The starting design is an 85-residue helical minibinder that lays its first two helices against a flavodoxin family protein from Campylobacteraceae. All structures and effects described here are predictions from a structural model, plausible but untested by experiment.

Target sequence: MKNLVLYDSLTGNTKKVANAIASSLNCDIKGIDEKLNLDDYERVIFGFFVDKGLMSQKAKDIAIKIKDKKVGIFFTLGAEPNSQHADKCKARARDFFEKNSNLVEEIFCSQGAIDPKLIEKMKQIAQNSGQTIEPKREARWSEAASHPDENDLKNAVKAFAKFR

Starting binder sequence: SESRRRFSRQVHELLQEIGGAEAMLALAEFVIDNLPGELRADARARFSEVFYGPGSEKLSDEELRRRVLAVLDIIDAKQEALERQ

Predicted complex (target, then binder):
Amino acid sequence: MKNLVLYDSLTGNTKKVANAIASSLNCDIKGIDEKLNLDDYERVIFGFFVDKGLMSQKAKDIAIKIKDKKVGIFFTLGAEPNSQHADKCKARARDFFEKNSNLVEEIFCSQGAIDPKLIEKMKQIAQNSGQTIEPKREARWSEAASHPDENDLKNAVKAFAKFR
Amino acid sequence: SESRRRFSRQVHELLQEIGGAEAMLALAEFVIDNLPGELRADARARFSEVFYGPGSEKLSDEELRRRVLAVLDIIDAKQEALERQ
């Protein structure tokens, strides 16, 4: 089976995940801006960063061309992978590809980094207002600032290992 | 209280500086985490409508910001009412 990893990345976070998957599968990898003949591939593993609950418009314009294929999906988002936000994004992504007659075989998501400056400003606001930051909340913010990390990449590789 | 009003003012200022739906969602979750417990469910429901309600995916960043601000203003009013009790 000939596989393609096809990705849209703004800050490099989605590209990191895409590279890990493609290396593990020893398959072709392309960004959505590259020349592409989809007929060369039986499976497309499509990756994007979340924008308003799905992919960017630029990514949509390419993804809509994927029809009648086996599809894997991965994305990066600001929230935790087990969050309600992640669940809604997974549902929207599955629906997008299935409506185009694709068989969605796997969906994976990982936290992309939230801007560390945003995290620091929120911490300062809490401290300036005399709020107590719970250790669990601070740990959650530190995790958000450090993703995607090596464990995220390992989990992505595991999720798509069945396509080898 | 002055502490709460300071918190609200700084959140409003930060909202004007950030761009993009993922950042605004993170700010909304931060606000919820810092609310009195009795207000968190209502705030979560209101923000959920903003970020996931019908047509939310089509909002410009400016439109989304205005809706987030509207929820923040409602939350501020509810906190002020609680403090007067």
């Amino acid at each position: 089976m000939k596989n393609l990893v096809l990705y849209d990345s703004l800050t490099g976070n989605t590209k990191k995940v895409a590279n890990a998957i493609a290396s593990s599968l020893n398959c072709d990898i392309k960004g959505i801006d590259e020349k592409l003949n989809l007929d060369d591939y039986e499976r497309v593993i499509f990756g994007f960063f979340v924008d308003k609950g799905l992919m960017s418009q630029k990514a949509k314009d390419i993804a809509i061309k994927i029809k009648d294929k086996k599809v894997g999906i991965f994305f990066t988002l600001g929230a935790e992978p087990n969050s309600q936000h992640a669940d809604k994004c997974k549902a929207r992504a599955r629906d997008f590809f299935e409506k185009n007659s694709n068989l969605v075989e796997e969906i994976f998501c990982s936290q992309g980094a939230i801007d560390p400056k945003l995290i620091e400003k929120m911490k300062q606001i809490a401290q300036n207002s005399g709020q107590t930051i719970e250790p669990k909340r601070e740990a959650r913010w530190s995790e958000a600032a450090s993703h995607p990390d090596e464990n995220d990449l390992k989990n992505a590789v595991k999720a798509f290992a069945k396509f080898r | 209280s002055e502490s709460r009003r300071r918190f609200s003012r700084q959140v409003h200022e930060l909202l004007q500086e950030i761009g993009g739906a993922e950042a605004m969602l993170a700010l909304a979750e931060f606000v919820i985490d810092n609310l009195p417990g009795e207000l968190r469910a209502d705030a979560r429901a209101r923000f959920s409508e903003v970020f996931y309600g019908p047509g939310s995916e089509k909002l410009s960043d400016e439109e989304l910001r205005r809706r987030v601000l509207a929820v923040l203003d409602i939350i501020d009013a509810k906190q002020e009412a609680l403090e007067r009790q």

The binder's Phe7, Leu14, Leu27 and Phe30 cover a target helix bearing Leu118, Met122 and Ile125. Its Glu22 and Tyr52 both hydrogen-bond to target His85. Salt bridges join binder Glu17 to target Lys121, binder Asp33 to target Arg137 and Arg140, and binder Asp61 to target Lys52. Each candidate carries substitutions in the binder and is compared with the parent, the best design up to that point.

## Candidate 1: A23L and F30M

Ala23 grazes target Leu118, while Phe30 lies against target Met122, Ile125, Ala126 and Trp141. The pair is predicted to impair binding severely. Leu23 now rests on Leu118, but Met30 keeps only Met122 and Trp141. A flexible chain may cover this patch less well than a broad ring, though either substitution could be responsible.

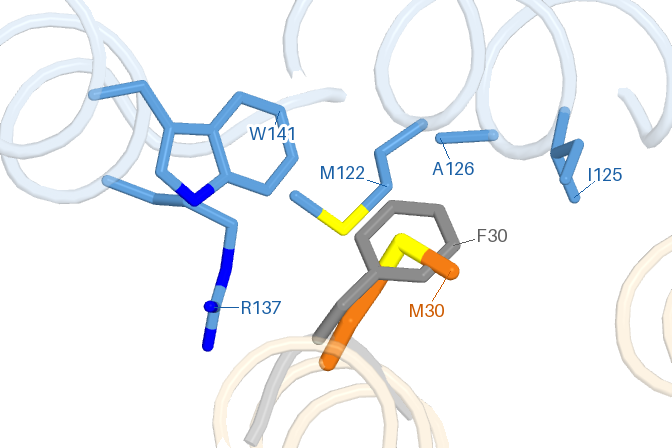
F30M, with the old side chain gray, the new one orange, and target Met122, Ile125, Ala126 and Trp141 among the residues in blue. Throughout, dashed lines are the polar contacts of just the one model drawn; the text follows the consensus of the predictions, so the two can differ.

## Candidate 2: Q10L and Y52H

Gln10 rests on target Ile125; Tyr52 touches target Lys88 and hydrogen-bonds to His85. Replacing both is expected to hurt. The new residues keep these contacts, and His52 adds a backbone hydrogen bond with target Arg92. Binder Glu22 loses its packing against His85, but the contacts offer no clear explanation.

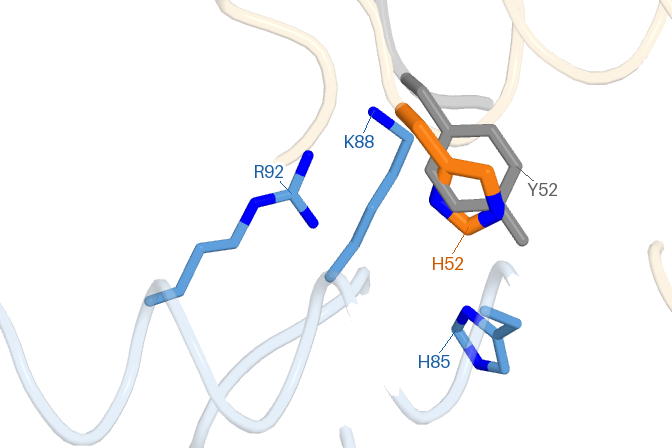
Y52H beside target His85, Lys88 and Arg92.

## Candidate 3: E22A

Glu22 lies against target Val50 and His85, hydrogen-bonding to that histidine and to the backbone of Gly78. Alanine here is predicted to impair binding. It makes no lasting contact, and binder Leu25 also leaves His85. The likely cost is the loss of a carboxylate that ties two parts of the target to the binder's second helix.

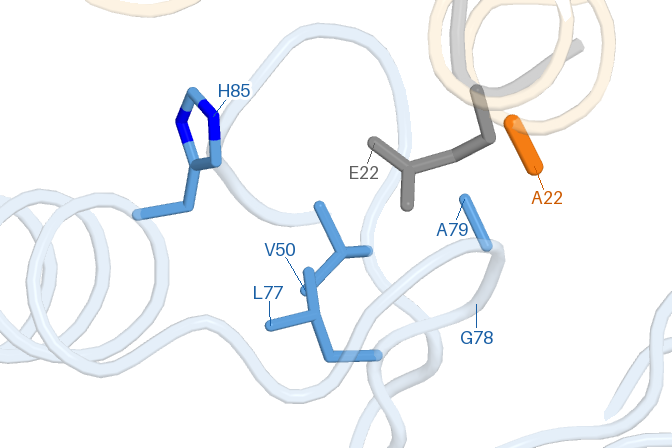
E22A with target Val50, Gly78 and His85.

## Candidate 4: A21W

Ala21 sits against target Lys52. Enlarging it to tryptophan is expected to hurt. The indole also reaches target Gly53 and His85, but binder Glu22 loses its packing on Val50 and His85, and binder Asp61 its salt bridge. The ring probably gains its contacts by crowding more useful ones.

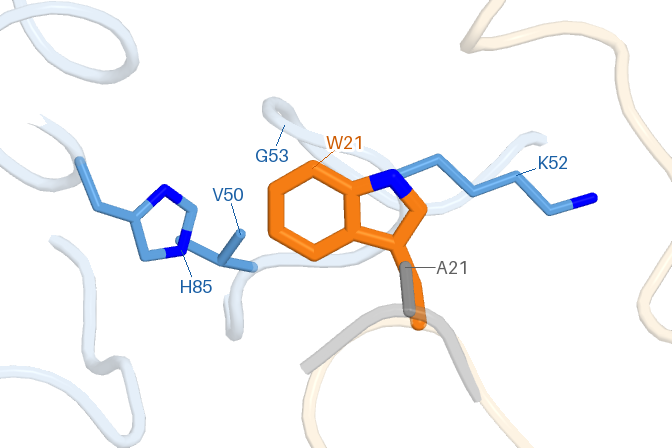
A21W with target Lys52, Gly53 and His85.

## Candidate 5: E22N, F30I and Y52H

In the parent, Glu22 and Tyr52 hold target His85, and Phe30 covers the patch around target Met122. The predicted result is a large impairment of binding. No reliable placement of the binder emerges, so its new contacts are unknown. Disturbing the polar and hydrophobic sites together may leave too little to orient it.

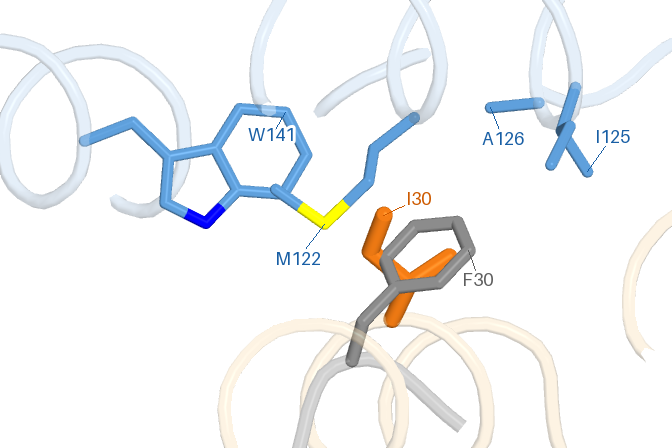
F30I with target Met122, Ile125, Ala126 and Trp141.

## Candidate 6: V11I and F30W

Val11 just brushes target Ile125, which Phe30 contacts along with Met122, Ala126 and Trp141. Predicted binding is essentially unchanged, and the parent stays. Ile11 settles on Ile125, and Trp30 keeps the old ring's partners while adding target Ile133 and Arg137. A larger aromatic seems tolerated, with any gain perhaps offset as binder Asp33 loses its bridge to Arg140.

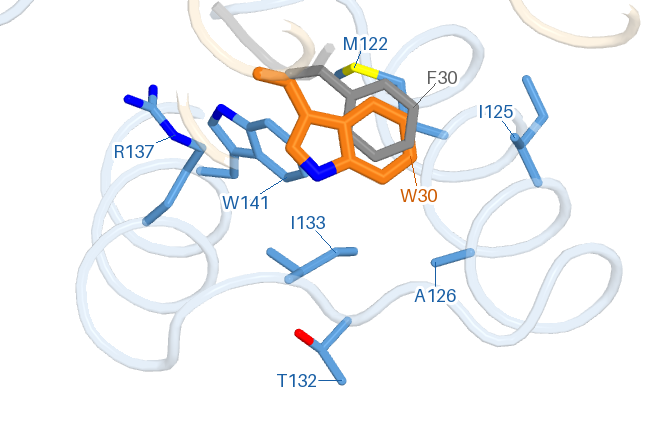
F30W among target Met122, Ile125, Ile133, Arg137 and Trp141.

## Candidate 7: Y52D

Tyr52 leans on target His85 and Lys88 and hydrogen-bonds to the histidine. Aspartate is predicted to improve binding, and this candidate becomes the parent. Asp52 keeps those contacts and adds a salt bridge to target Arg92. Elsewhere, binder Ala26 meets target Ile114 and binder Glu29 pairs with target Arg140. With a lysine and an arginine close by, position 52 probably benefits more from negative charge than from a ring.

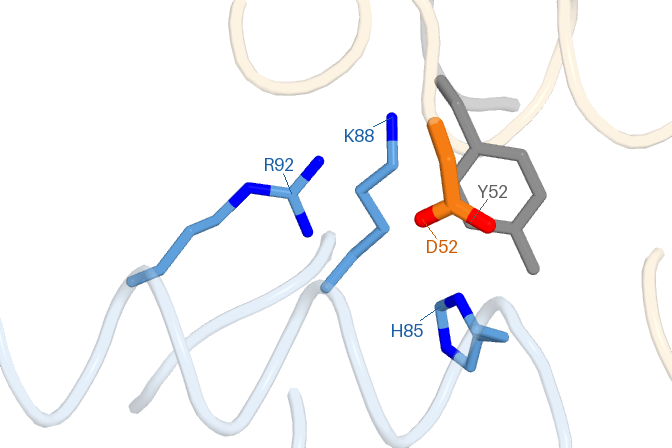
Y52D beside target His85, Lys88 and Arg92.

## Candidate 8: Q10L

Gln10, which lies on target Ile125, now changes alone. Leucine is expected to hurt. It still touches Ile125, but the binder's second helix loses contacts with target Ile114 and Trp141. The link to those losses is unclear, although evidently a hydrophobic neighbour does not guarantee that a more hydrophobic residue will suit.

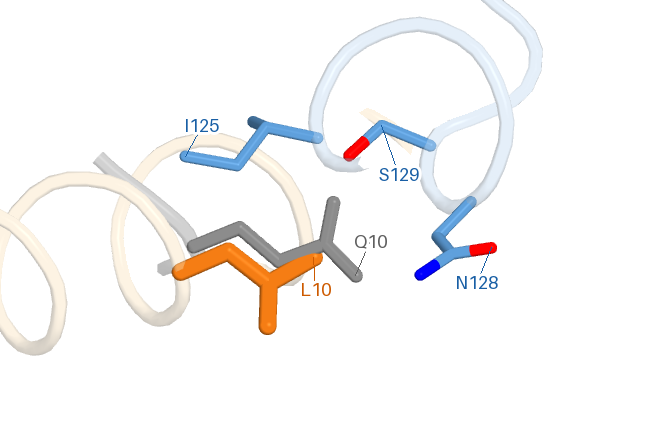
Q10L with target Ile125, Asn128 and Ser129.

## Candidate 9: A26E

Ala26 touches target Ile114. Glutamate leaves predicted binding about where it was and is not kept. Glu26 lies along target Leu118, bridges to Arg137 and Arg140, and hydrogen-bonds to Trp141. However, binder Glu29 gives up Arg140 and Trp141, so one acid may largely be taking over another's partners.

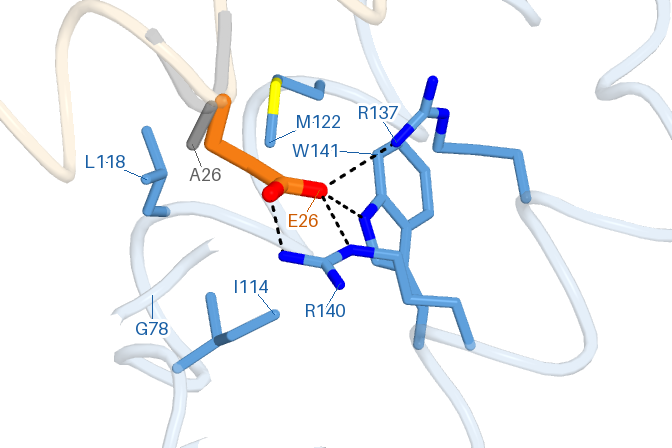
A26E with target Ile114, Leu118, Arg137, Arg140 and Trp141.

## Candidate 10: A21S and E57T

Ala21 rests on target Lys52, which Glu57, in a binder loop, only skims. Together the substitutions are expected to help, and both join Y52D in the parent. Ser21 adds a hydrogen bond to the backbone of Lys52, and Thr57 meets target Arg92. A small hydroxyl plausibly engages the target loop without crowding it, but its share of the gain cannot be separated from that of Thr57.

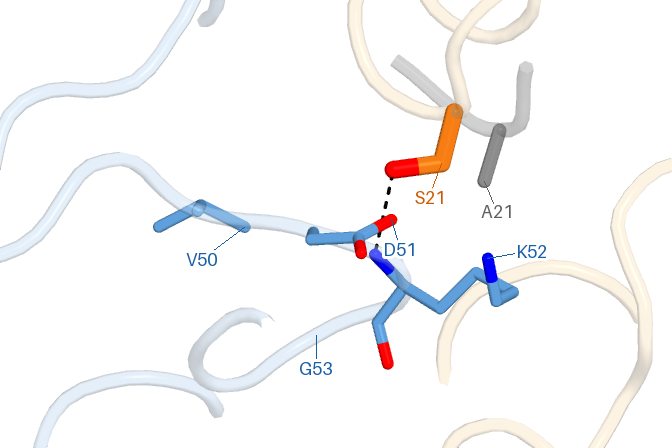
A21S beside target Val50, Asp51, Lys52 and Gly53.

## Candidate 11: R6G, S21N and L59F

Arg6 and Ser21 hydrogen-bond to the target backbone at Asn128 and Lys52 respectively, while Leu59 grazes that lysine. This combination is predicted to impair binding greatly. Both hydrogen bonds disappear, and Phe59 gains no firmer contact. The lost bonds are a likely cause, and glycine may also loosen the first helix.

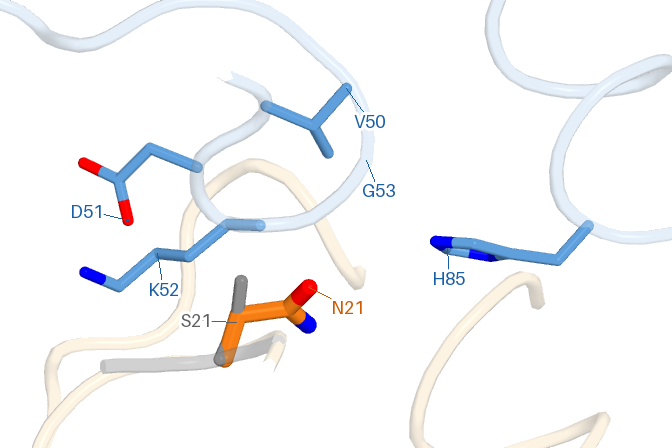
S21N with target Asp51, Lys52, Gly53 and His85.

## Candidate 12: L25P, D33N and F51L

Leu25 touches target His85, and Phe51 brushes target Arg92. Asp33 has a backbone hydrogen bond with target Arg137 and a salt bridge to Arg140. Changing all three is expected to hurt badly. Pro25 still meets His85 and Leu51 remains peripheral, but Asn33 loses both interactions, and binder Glu22 lets go of target Val50, Leu77 and Gly78. Proline may distort the helix carrying Glu22, compounding the lost charge.

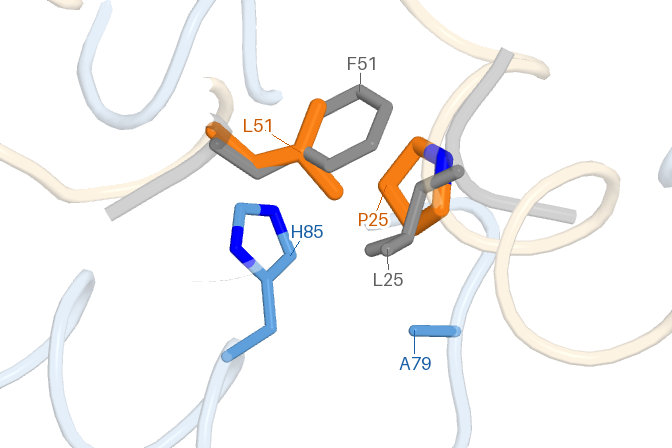
L25P and F51L with target Ala79 and His85.

## Candidate 13: S60T

Ser60 lies in a binder loop, in marginal contact with target Lys52. Threonine makes no appreciable difference to predicted binding, so the parent is retained. The contact stays marginal, and the extra methyl group probably has nothing to engage.

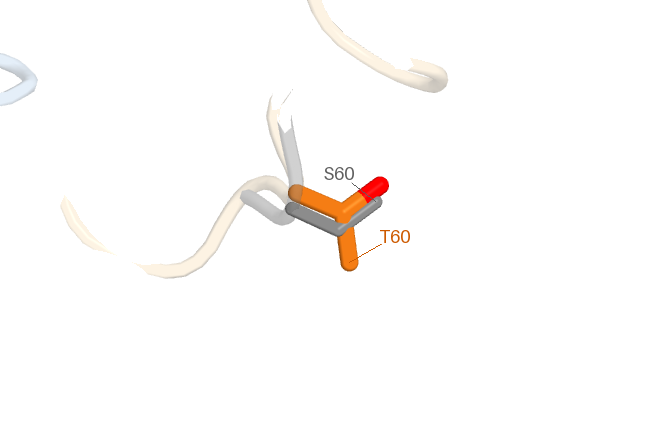
S60T, with no target residue near enough to be drawn.

## Candidate 14: E17D, S21Q and S56D

Glu17 pairs with target Lys121, Ser21 bonds to the backbone of target Lys52, and Ser56 skims target Lys52 and Arg92. A large impairment of binding is predicted. Gln21 preserves the backbone bond, but neither new aspartate holds a contact, and binder Glu22 loses its hydrogen bond to His85. Asp17 is probably too short to reach its lysine, while the longer Gln21 may displace Glu22.

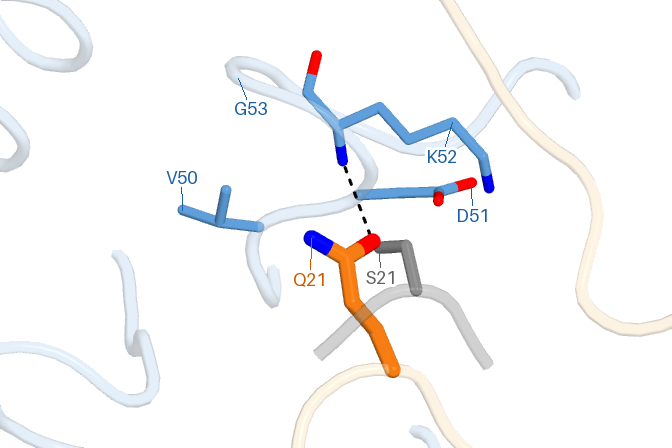
S21Q beside target Val50, Asp51, Lys52 and Gly53.

## Candidate 15: A26E, S60T and R66Q

In this parent, Ala26 lightly touches target Ile114, Leu118 and Met122, Ser60 grazes target Lys52, and Arg66 has no persistent target partner. The set is predicted to improve binding, and all three are carried forward. Glu26 again engages target Leu118, Arg137, Arg140 and Trp141, whereas Thr60 and Gln66 add no contacts.

A26E and S60T were each neutral alone. Because binder Glu29 has already left Arg140 and Trp141 in this parent, Glu26 may now add more than it displaces. Removing the positive charge of Arg66 could also suit this basic site, so no single substitution can take the credit.

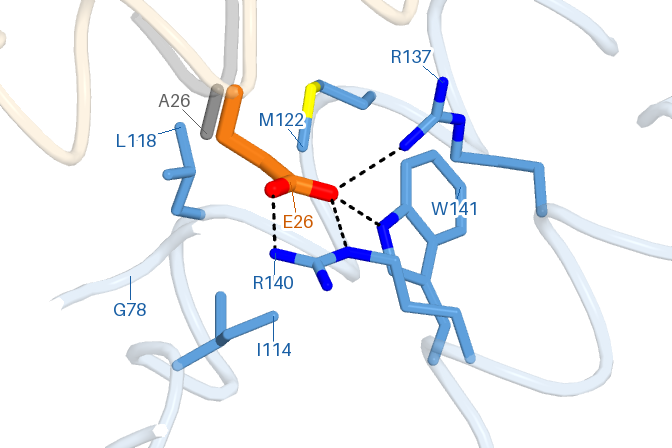
A26E among target Leu118, Met122, Arg137, Arg140 and Trp141.

## Candidate 16: E26D

Glu26 stretches along target Leu118 to Arg137, Arg140 and Trp141. Shortening it by one methylene is expected to hurt. Asp26 touches only target Ile114, with both salt bridges and the hydrogen bond gone. Since the charge is the same, reach appears to be what matters.

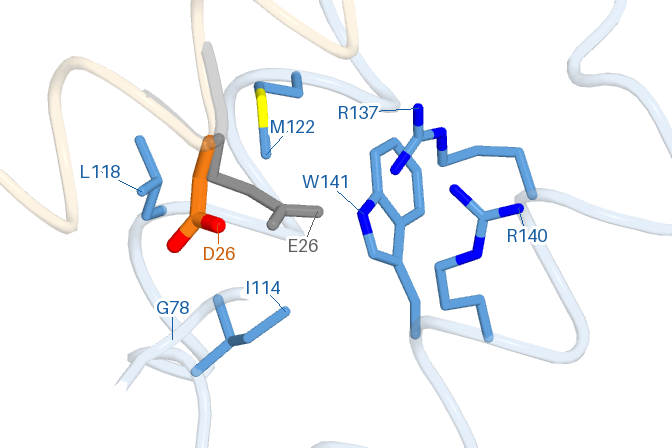
E26D with target Ile114, Leu118, Arg137, Arg140 and Trp141.

## Candidate 17: I18R and S21F

Ile18 lies against target Leu118, and Ser21 hydrogen-bonds to the backbone of target Lys52. The two substitutions are predicted to impair binding sharply. Arg18 finds no stable partner, and Phe21 touches target Lys52 and His85 without the hydrogen bond. The result fits a dislike of bulk at position 21, though losing the hydrophobic contact at 18 may matter as much.

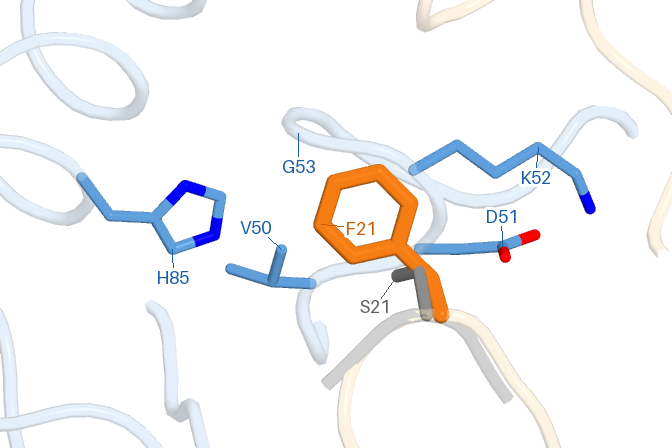
S21F with target Val50, Lys52 and His85.

## Candidate 18: E22M

Glu22 nestles against target Val50, Leu77 and Gly78, hydrogen-bonding to the Gly78 backbone and to His85. Methionine is expected to hurt a great deal. It retains only the Leu77 contact. Its length is similar to glutamate's, which suggests, as E22A did, that this site needs a good hydrogen-bond acceptor.

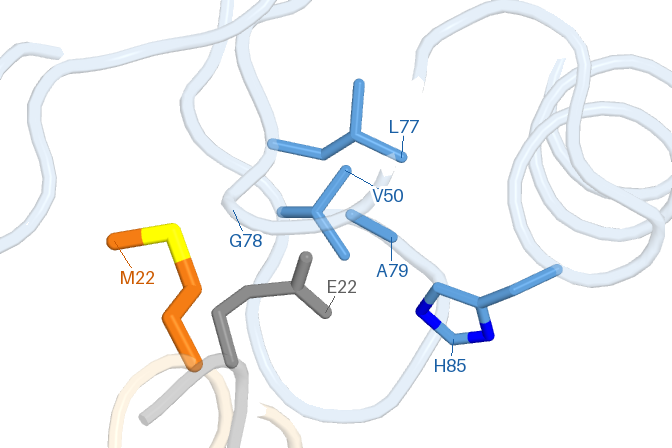
E22M with target Val50, Leu77, Gly78 and His85.

## The resulting design

The best design overall is candidate 15, which carries A21S, A26E, Y52D, E57T, S60T and R66Q. It is predicted to bind far better than the starting design, and its interface is modelled with confidence.

Final binder sequence: SESRRRFSRQVHELLQEIGGSEAMLELAEFVIDNLPGELRADARARFSEVFDGPGSTKLTDEELRQRVLAVLDIIDAKQEALERQ

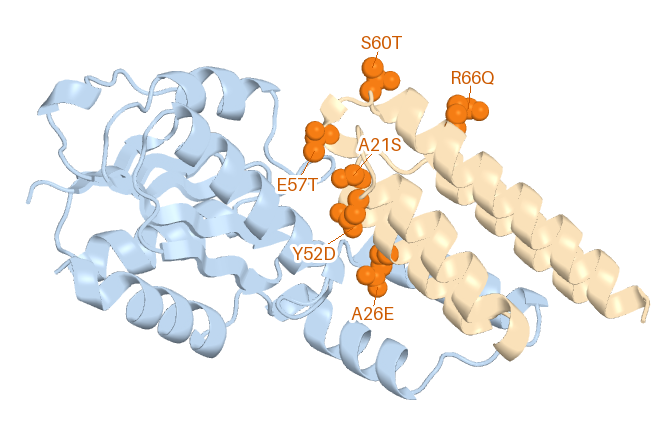
The whole final complex, with the target pale blue, the binder pale orange and the side chains that differ from the start as orange spheres.

## What this target wants

The predictions favor a hydrophobic face over target Leu118, Met122 and Ile125, supplied by binder Phe7, Val11, Leu14, Ile18, Leu27 and Phe30. Position 30 appears to prefer an aromatic ring, although its variants were all tested alongside other substitutions. At the edge of this face, binder Gln10 fares better than leucine.

Around that face, they favor acids of suitable length. Binder Glu22 accepts hydrogen bonds from target Gly78 and His85, binder Asp52 pairs with target Arg92, and binder Glu26 reaches target Arg137, Arg140 and Trp141. Less direct evidence supports glutamate at binder position 17, opposite target Lys121, and a small residue such as serine at 21, against the target's Lys52 loop.

The predictions disfavor nonpolar residues at binder position 22, bulky ones at 21 and a shortened acid at 26. Glycine or proline within the contacting helices also looks risky, though each appears only in combination. Extra contacts are best judged by what they displace, particularly around binder Glu22.